User: What is the target?

Reply: It is a helix-turn-helix domain-containing protein from Clostridia, possibly just one domain of it.

User: Here are the sequences.

Target: MDAAGLGNRIHEVRRRAGISSDKLAELCDVGAVHIRKIESGSKVPSIQLFTRICNALQISPHYLLQDSLNGEITQG

Starting binder, a 70-residue minibinder: DAVEKAIKFVKENASEKAAESLKDLIEKWGVTPEAIEALAALVIVGEDIEDPEEILKEIRKEAKEFKKEQ

Where does the binder sit?

Reply: Its second and third helices cover a largely hydrophobic patch formed by target Ile47, Phe50, Pro61 and Leu65, with polar residues such as Gln48 and Asn55 at the rim. All structures and outcomes here are computed, with no experimental check. Each design mutates the template, meaning the best binder so far, and is compared with it.

User: What does Ala18Leu + Glu34Ile + Ala38Val do?

Reply: It is predicted to weaken binding greatly, and no reliable complex emerges. In the template, Ala18 grazes target Ile47 and Gln48, Glu34 meets target Leu69, and Ala38 meets target Leu65. Enlarging either alanine could crowd the interface, but the three effects cannot be separated.

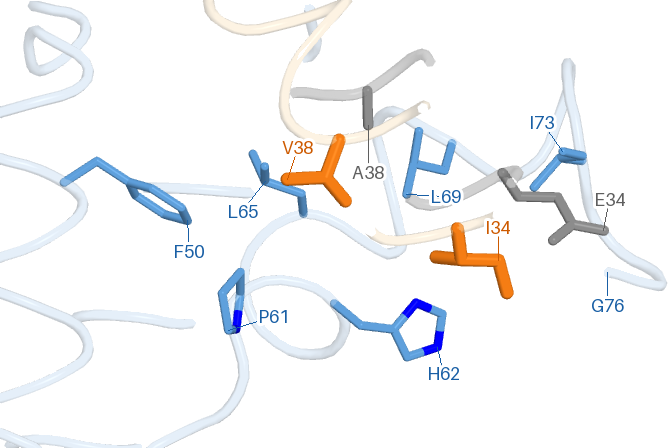
Ala38Val and Glu34Ile near target Leu65 and Leu69, with old side chains gray, new ones orange and target residues blue. Each close-up shows one of several predicted models, with close polar atoms joined by dashes; the description keeps to bonds found in a majority of the models.

User: And Glu37Leu + Ala41Trp?

Reply: Predicted binding is essentially unchanged, so the template stays. Position 37 has no lasting target contact either way, and Trp41 rests on target Met1 as alanine did. Binder Lys67 gains target Ile73, while binder Leu22 loses target Ile47. The big ring seems tolerated without adding much.

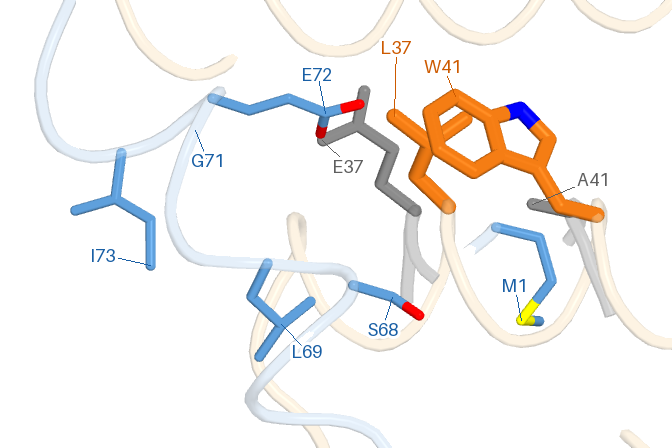
Ala41Trp and Glu37Leu with target Met1, Leu69 and Ile73.

User: What about Leu25Ile + Ile36Phe?

Reply: This is predicted to bind better and becomes the template. Ile25, in helix 2, touches the same target residues as leucine: Phe50, Thr51 and Pro61. Position 36 makes no consistent target contact before or after. A subtler fit or firmer packing within the binder could be responsible, but the contacts do not explain the gain.

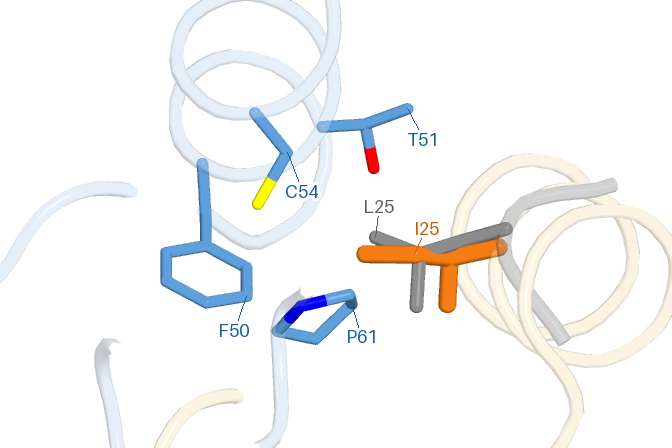
Leu25Ile beside target Phe50, Thr51 and Pro61.

User: How does Lys17Ser + Leu39Glu fare?

Reply: It scores far below the template, with no dependable placement on the target. Lys17 only brushes target Gln48, whereas Leu39, in helix 3, lies against target Phe50 and Leu65. Burying a charge among those nonpolar side chains is costly, making Glu39 the likelier cause.

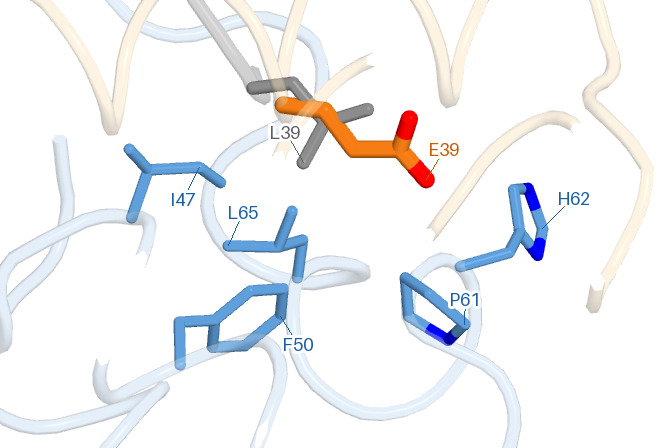
Leu39Glu facing target Phe50 and Leu65.

User: What happens with Ala18Glu + Leu22Met?

Reply: Predicted binding is sharply reduced, and the binder's position becomes uncertain. Both original residues sit in helix 2 and lightly touch target Ile47, with Ala18 also near target Gln48. Glutamate may be too large or too polar there, though methionine could contribute.

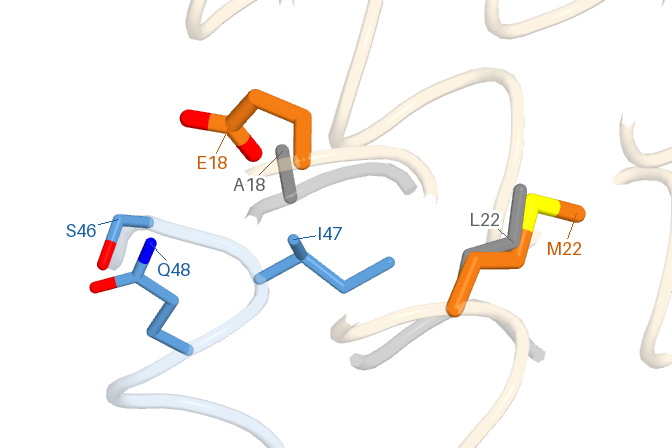
Ala18Glu and Leu22Met near target Ile47 and Gln48.

User: And Lys17Glu + Leu42Trp?

Reply: It is predicted to bind worse. Position 17 keeps its faint contact with target Gln48. Leu42 nestles against target Met1, Ile47 and Phe50; tryptophan gives up Ile47, reaches target Leu6, Val44, Pro45 and Leu65, and hydrogen-bonds to the Pro45 backbone. Binder Val45 also loses target Val44, and binder Leu56 loses target Ile73. The ring may displace useful packing despite its wider reach, although the charge reversal at 17 could matter too.

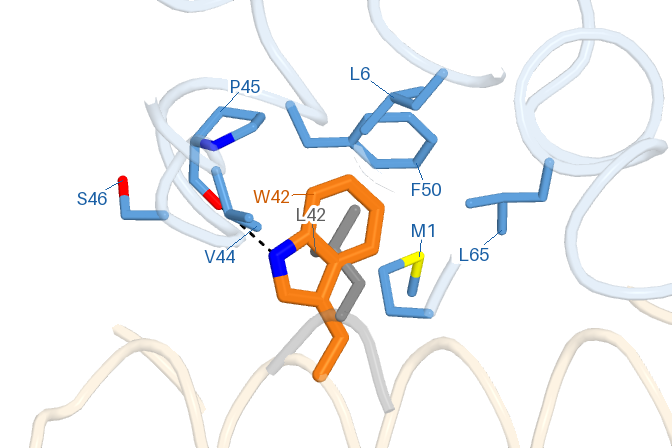
Leu42Trp among target Met1, Leu6, Pro45 and Phe50.

User: What does Ala18Leu + Leu42Tyr give?

Reply: It scores far below the template and yields no trustworthy complex. It enlarges Ala18, beside target Ile47, and puts a polar-tipped ring where Leu42 meets target Ile47 and Phe50. Both positions have been enlarged in earlier losing designs, so either may be responsible.

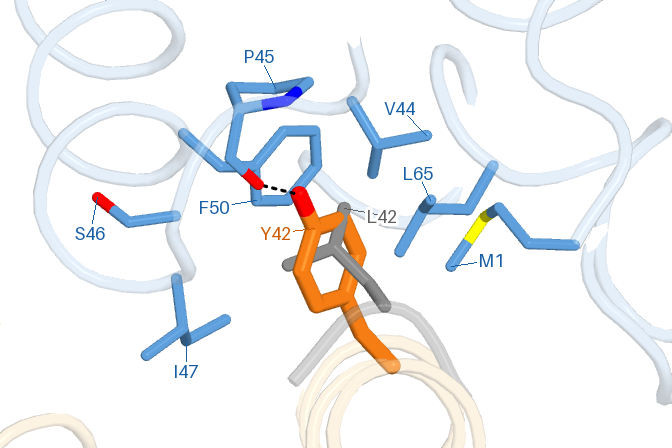
Leu42Tyr near target Met1, Ile47 and Phe50.

User: How about Ile25Leu + Leu56Lys?

Reply: Predicted binding is about the same, and the template keeps Ile25. The restored leucine still meets target Phe50, Thr51 and Pro61. In helix 4, Leu56's contact with target Ile73 gives way to a glancing one between Lys56 and target Thr74, while binder Leu42 trades target Ile47 for Pro45. Either isomer appears acceptable at 25, which cautions against crediting isoleucine alone for the earlier gain.

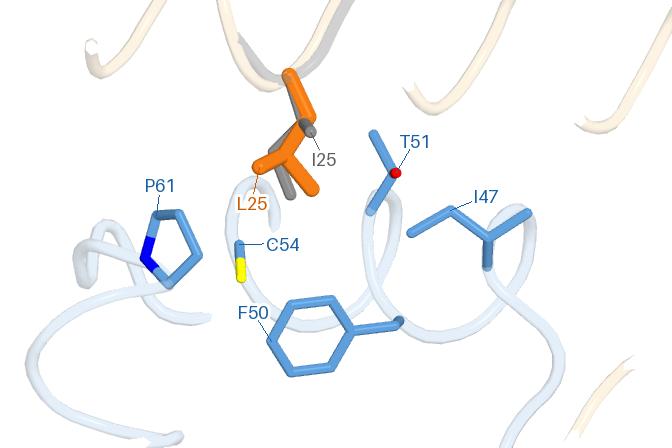
Ile25Leu beside target Phe50, Thr51 and Pro61.

User: And Lys17Tyr + Ala38Trp + Leu39Val?

Reply: This is predicted to weaken binding severely, leaving no clear binding mode. Ala38 lies against target Leu65 and Ser68, where tryptophan may not fit, and valine may fall short of target Phe50 and Leu65, which Leu39 reaches. The effect of tyrosine at 17, near target Gln48, cannot be separated from these.

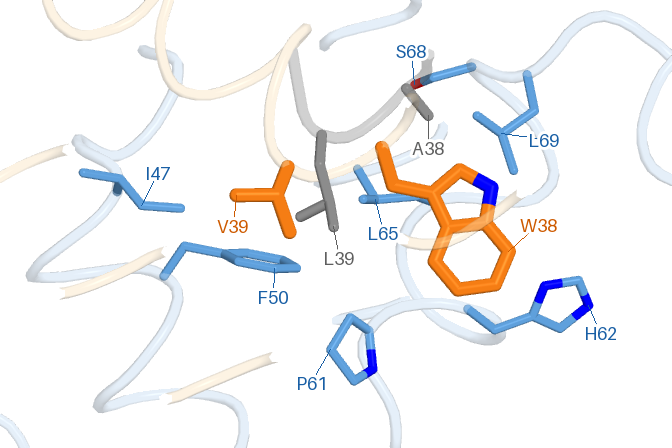
Ala38Trp and Leu39Val near target Phe50, Leu65 and Ser68.

User: What about Glu34Phe + Ala41Tyr + Leu42Tyr?

Reply: It is predicted to bind much worse, with no settled placement. Helix 3 gains aromatic rings where Glu34 meets target Leu69, Ala41 skims target Met1 and Ile73, and Leu42 contacts target Met1, Ile47 and Phe50. Since tryptophan was tolerated at 41, suspicion falls more on 42 or 34.

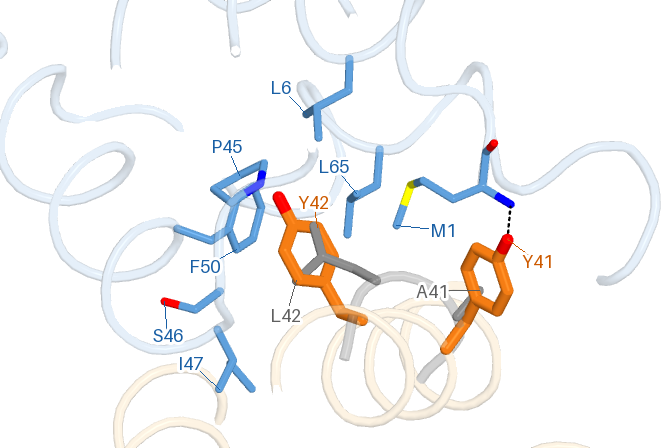
Leu42Tyr and Ala41Tyr near target Met1, Ile47 and Phe50.

User: What does Ala35Val + Val45Glu do?

Reply: Predicted binding is greatly improved, and this becomes the template. Val35 keeps alanine's contact with target His62 and adds target Leu69. Glu45, in the loop after helix 3, still touches target Val44. Elsewhere, binder Leu39 gains target Ile47, binder Leu42 forms a backbone-to-backbone hydrogen bond with that same residue, and binder Ala38 leaves target Leu65.

The binder seems to settle into a better position. Valine may fill a small gap, and glutamate may suit a partly exposed loop, but neither is tested alone.

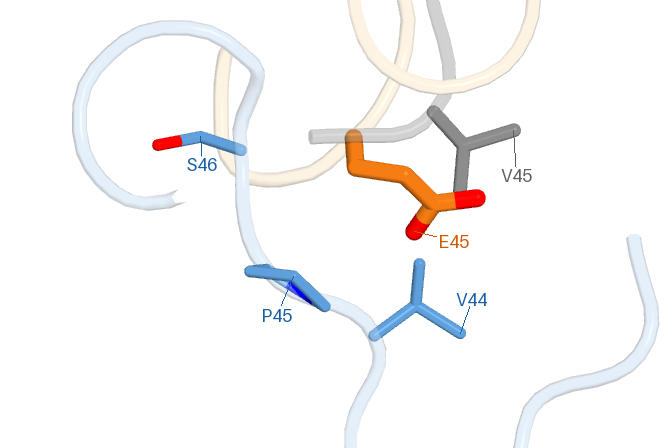
Val45Glu beside target Val44, Pro45 and Ser46, with the old binder laid onto the new pose.

User: And Ala18Leu + Trp29Asn + Lys64Trp?

Reply: It scores far below the template, and no convincing complex forms. Trp29 spreads across target Gln58, Ile59, Ser60 and Pro61, a surface asparagine is too small to cover. Lys64 has no regular target contact. Losing the ring is a plausible cause, but Leu18 also appears in other heavy losses.

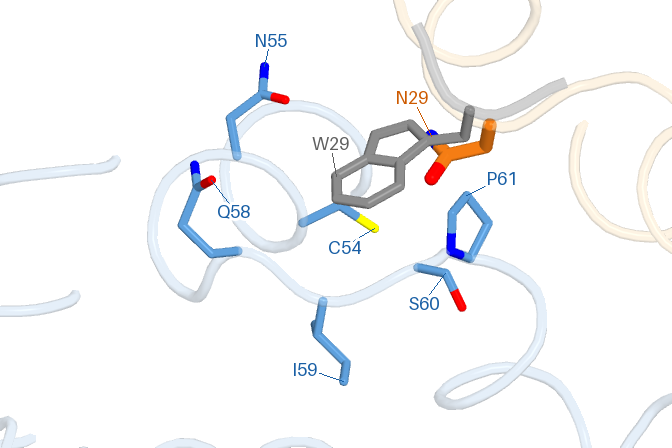
Trp29Asn near target Gln58, Ile59, Ser60 and Pro61, with the variant laid onto the earlier design's pose.

User: How does Asp1Ser + Ala41Glu + Ile55Val fare?

Reply: It is predicted to strengthen binding, and all three mutations enter the template. Glu41 keeps the contact with target Met1 and adds a hydrogen bond to its backbone, which alanine's side chain cannot make. That may explain the gain, though binder positions 1 and 55, which make no sustained target contact, could help indirectly.

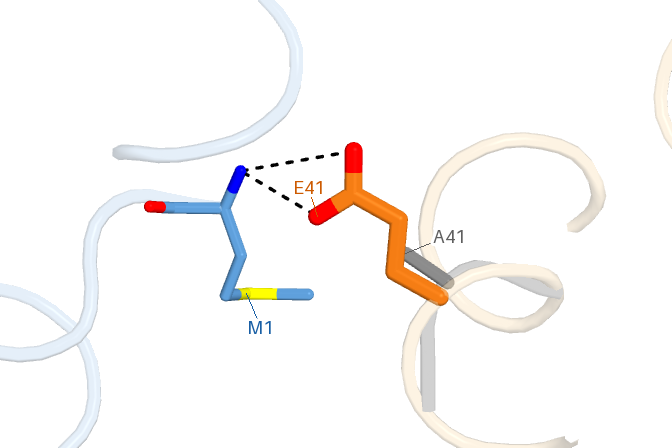
Ala41Glu beside target Met1.

User: What about Glu45Arg + Arg60Asn?

Reply: Predicted binding is reduced. In this template Glu45 lies along target Val44, Pro45 and Ser46, while arginine retains only Val44. Binder Ala38 regains target Leu65, and binder position 60 stays clear of the target. This suggests that glutamate fits the target loop better than the longer, positive arginine.

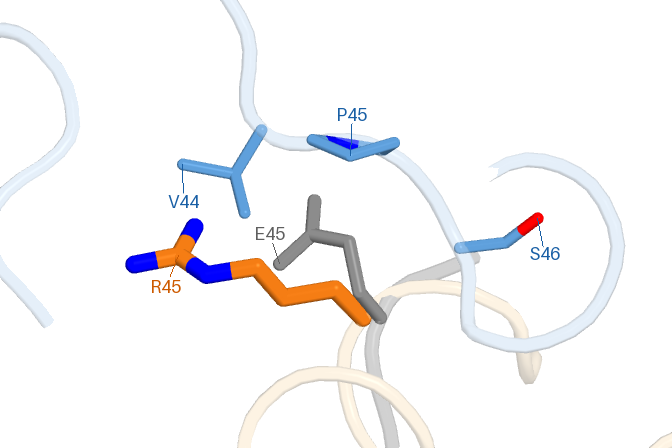
Glu45Arg along target Val44, Pro45 and Ser46.

User: And Ala18Gly + Leu42Ile?

Reply: It scores below the template. Gly18 grazes target Ile47 and Gln48 as alanine did, though glycine can destabilize a helix. Ile42 keeps target Met1, Ile47 and Phe50 and adds Leu65, but loses the backbone hydrogen bond to Ile47. Isoleucine branches close to the main chain, which may disturb that geometry.

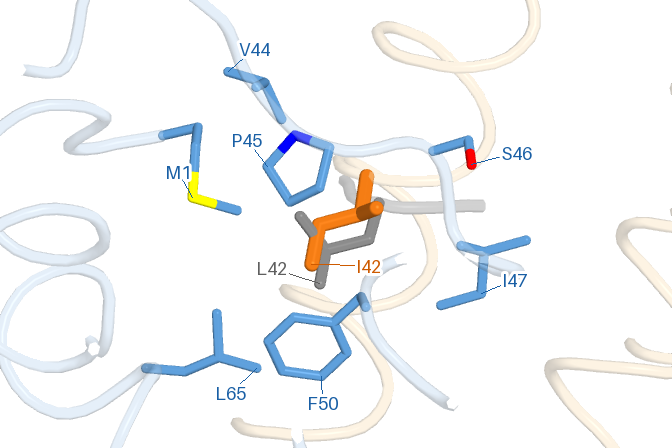
Leu42Ile among target Met1, Ile47, Phe50 and Leu65.

User: What happens with Leu42Ile + Val43Ile?

Reply: This is predicted to bind worse. Ile43 touches target Ile47 just as valine did, while Ile42 again gains target Leu65 and loses the backbone hydrogen bond. Ala18 is intact here, pointing toward position 42.

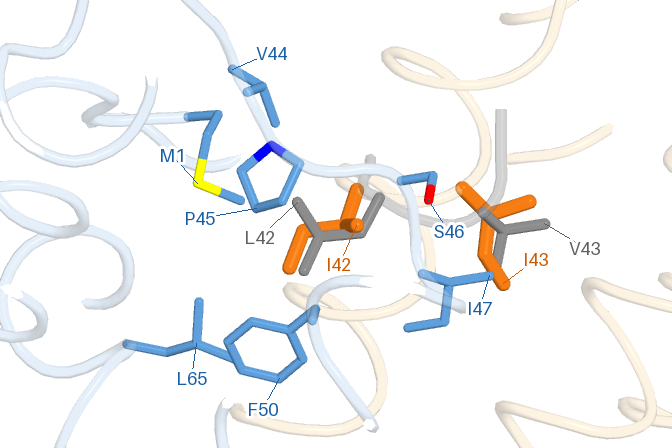
Leu42Ile and Val43Ile near target Ile47 and Phe50.

User: And Glu20Asn + Leu42Ile + Val43Ile?

Reply: Predicted binding is again below the template's. Position 20, in helix 2, has no persistent target contact with either side chain. Binder Ile25 gains target Ile47, but positions 42 and 43 behave as before, with the hydrogen bond still missing.

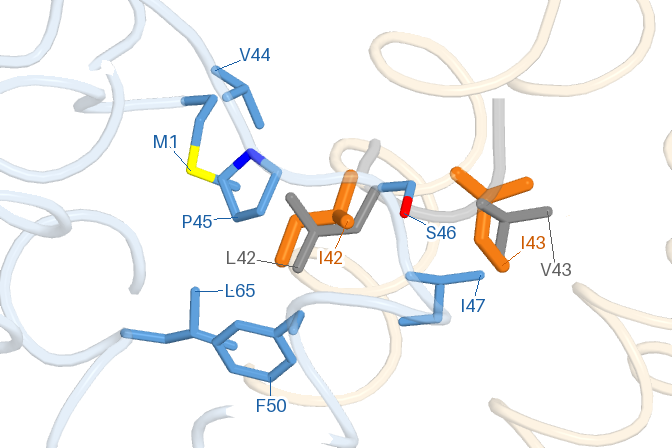
Leu42Ile and Val43Ile with target Ile47, Phe50 and Leu65.

User: How about Leu42Ile + Glu54Ser + Lys57Arg?

Reply: It is predicted to weaken binding. The two helix 4 positions do not engage the target before or after. Besides the backbone bond at 42, the design loses binder Leu39's contact with target Ile47 and the hydrogen bond from binder Glu47 to target Gln48.

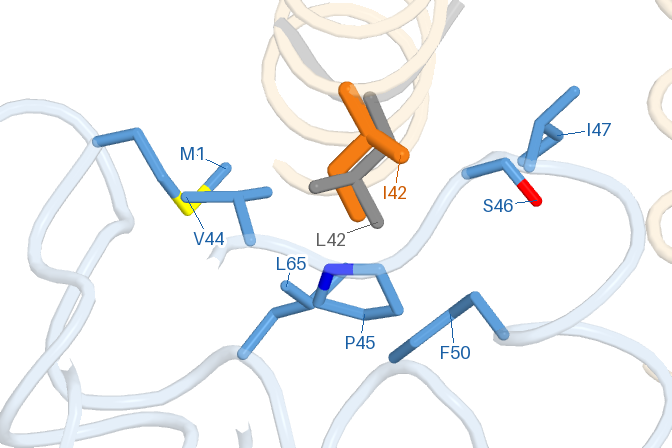
Leu42Ile near target Ile47, Phe50 and Leu65.

User: What does Asp24Glu + Leu42Ile do?

Reply: It scores below the template. The longer Glu24 just reaches target Thr51 and Asn55, which aspartate did not, and Ile42 again touches target Leu65 while lacking the backbone bond. Every Ile42 design shares that loss and ranks lower whatever accompanies it, so isoleucine is the probable cause.

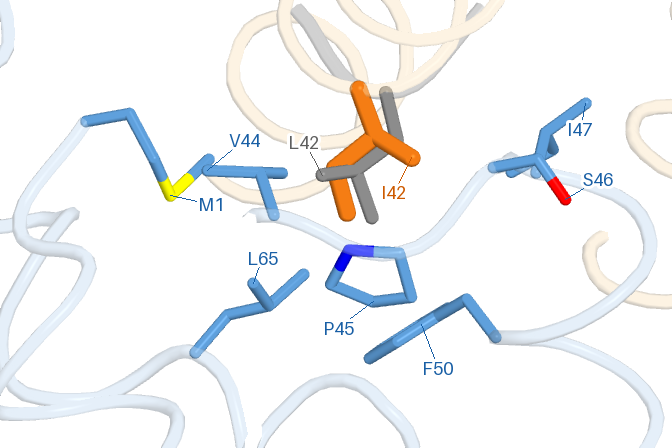
Leu42Ile beside target Met1, Ile47 and Phe50.

User: Which design is best overall?

Reply: It carries Asp1Ser + Leu25Ile + Ala35Val + Ile36Phe + Ala41Glu + Val45Glu + Ile55Val. It is predicted to bind far better than the starting binder, with a confidently modelled interface.

Its sequence is: SAVEKAIKFVKENASEKAAESLKDIIEKWGVTPEVFEALAELVIEGEDIEDPEEVLKEIRKEAKEFKKEQ

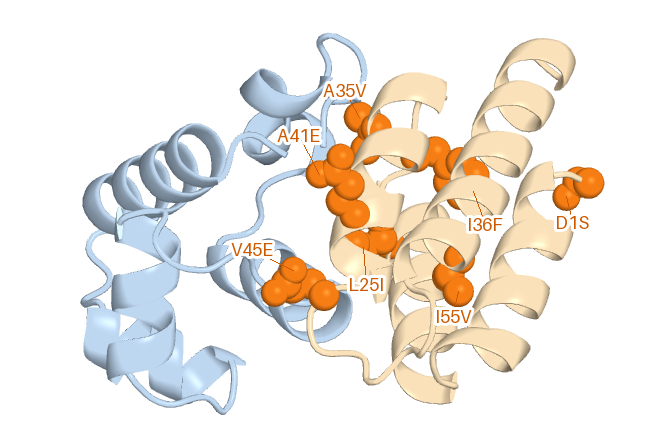
The whole final complex, with the target pale blue, the binder pale orange and side chains that differ from the start as orange spheres.

User: What does this target want from a binder?

Reply: The predictions favor a close-fitting aliphatic center: Leu39, Leu42 and Val43 around target Ile47, with both leucines and an isoleucine or leucine at 25 covering target Phe50. Leucine at 42 appears especially useful because it accommodates the backbone hydrogen bond to target Ile47. Trp29 supplies a broad ring over target Gln58 to Pro61, and Val35 a compact group beside target His62 and Leu69.

At the rim they favor polar residues: Glu41 at the target's Met1 backbone, Glu45 along its Val44 to Ser46 loop, and binder Lys28 and Glu47 hydrogen-bonding to target Asn55 and Gln48, respectively, although those last two are never varied.

They disfavor larger residues at 18 and 38, a charged or shorter one at 39, aromatics or isoleucine at 42, asparagine at 29 and arginine at 45. These preferences are inferred from combined mutations, with the most consistent evidence for keeping Ala18 and Leu42.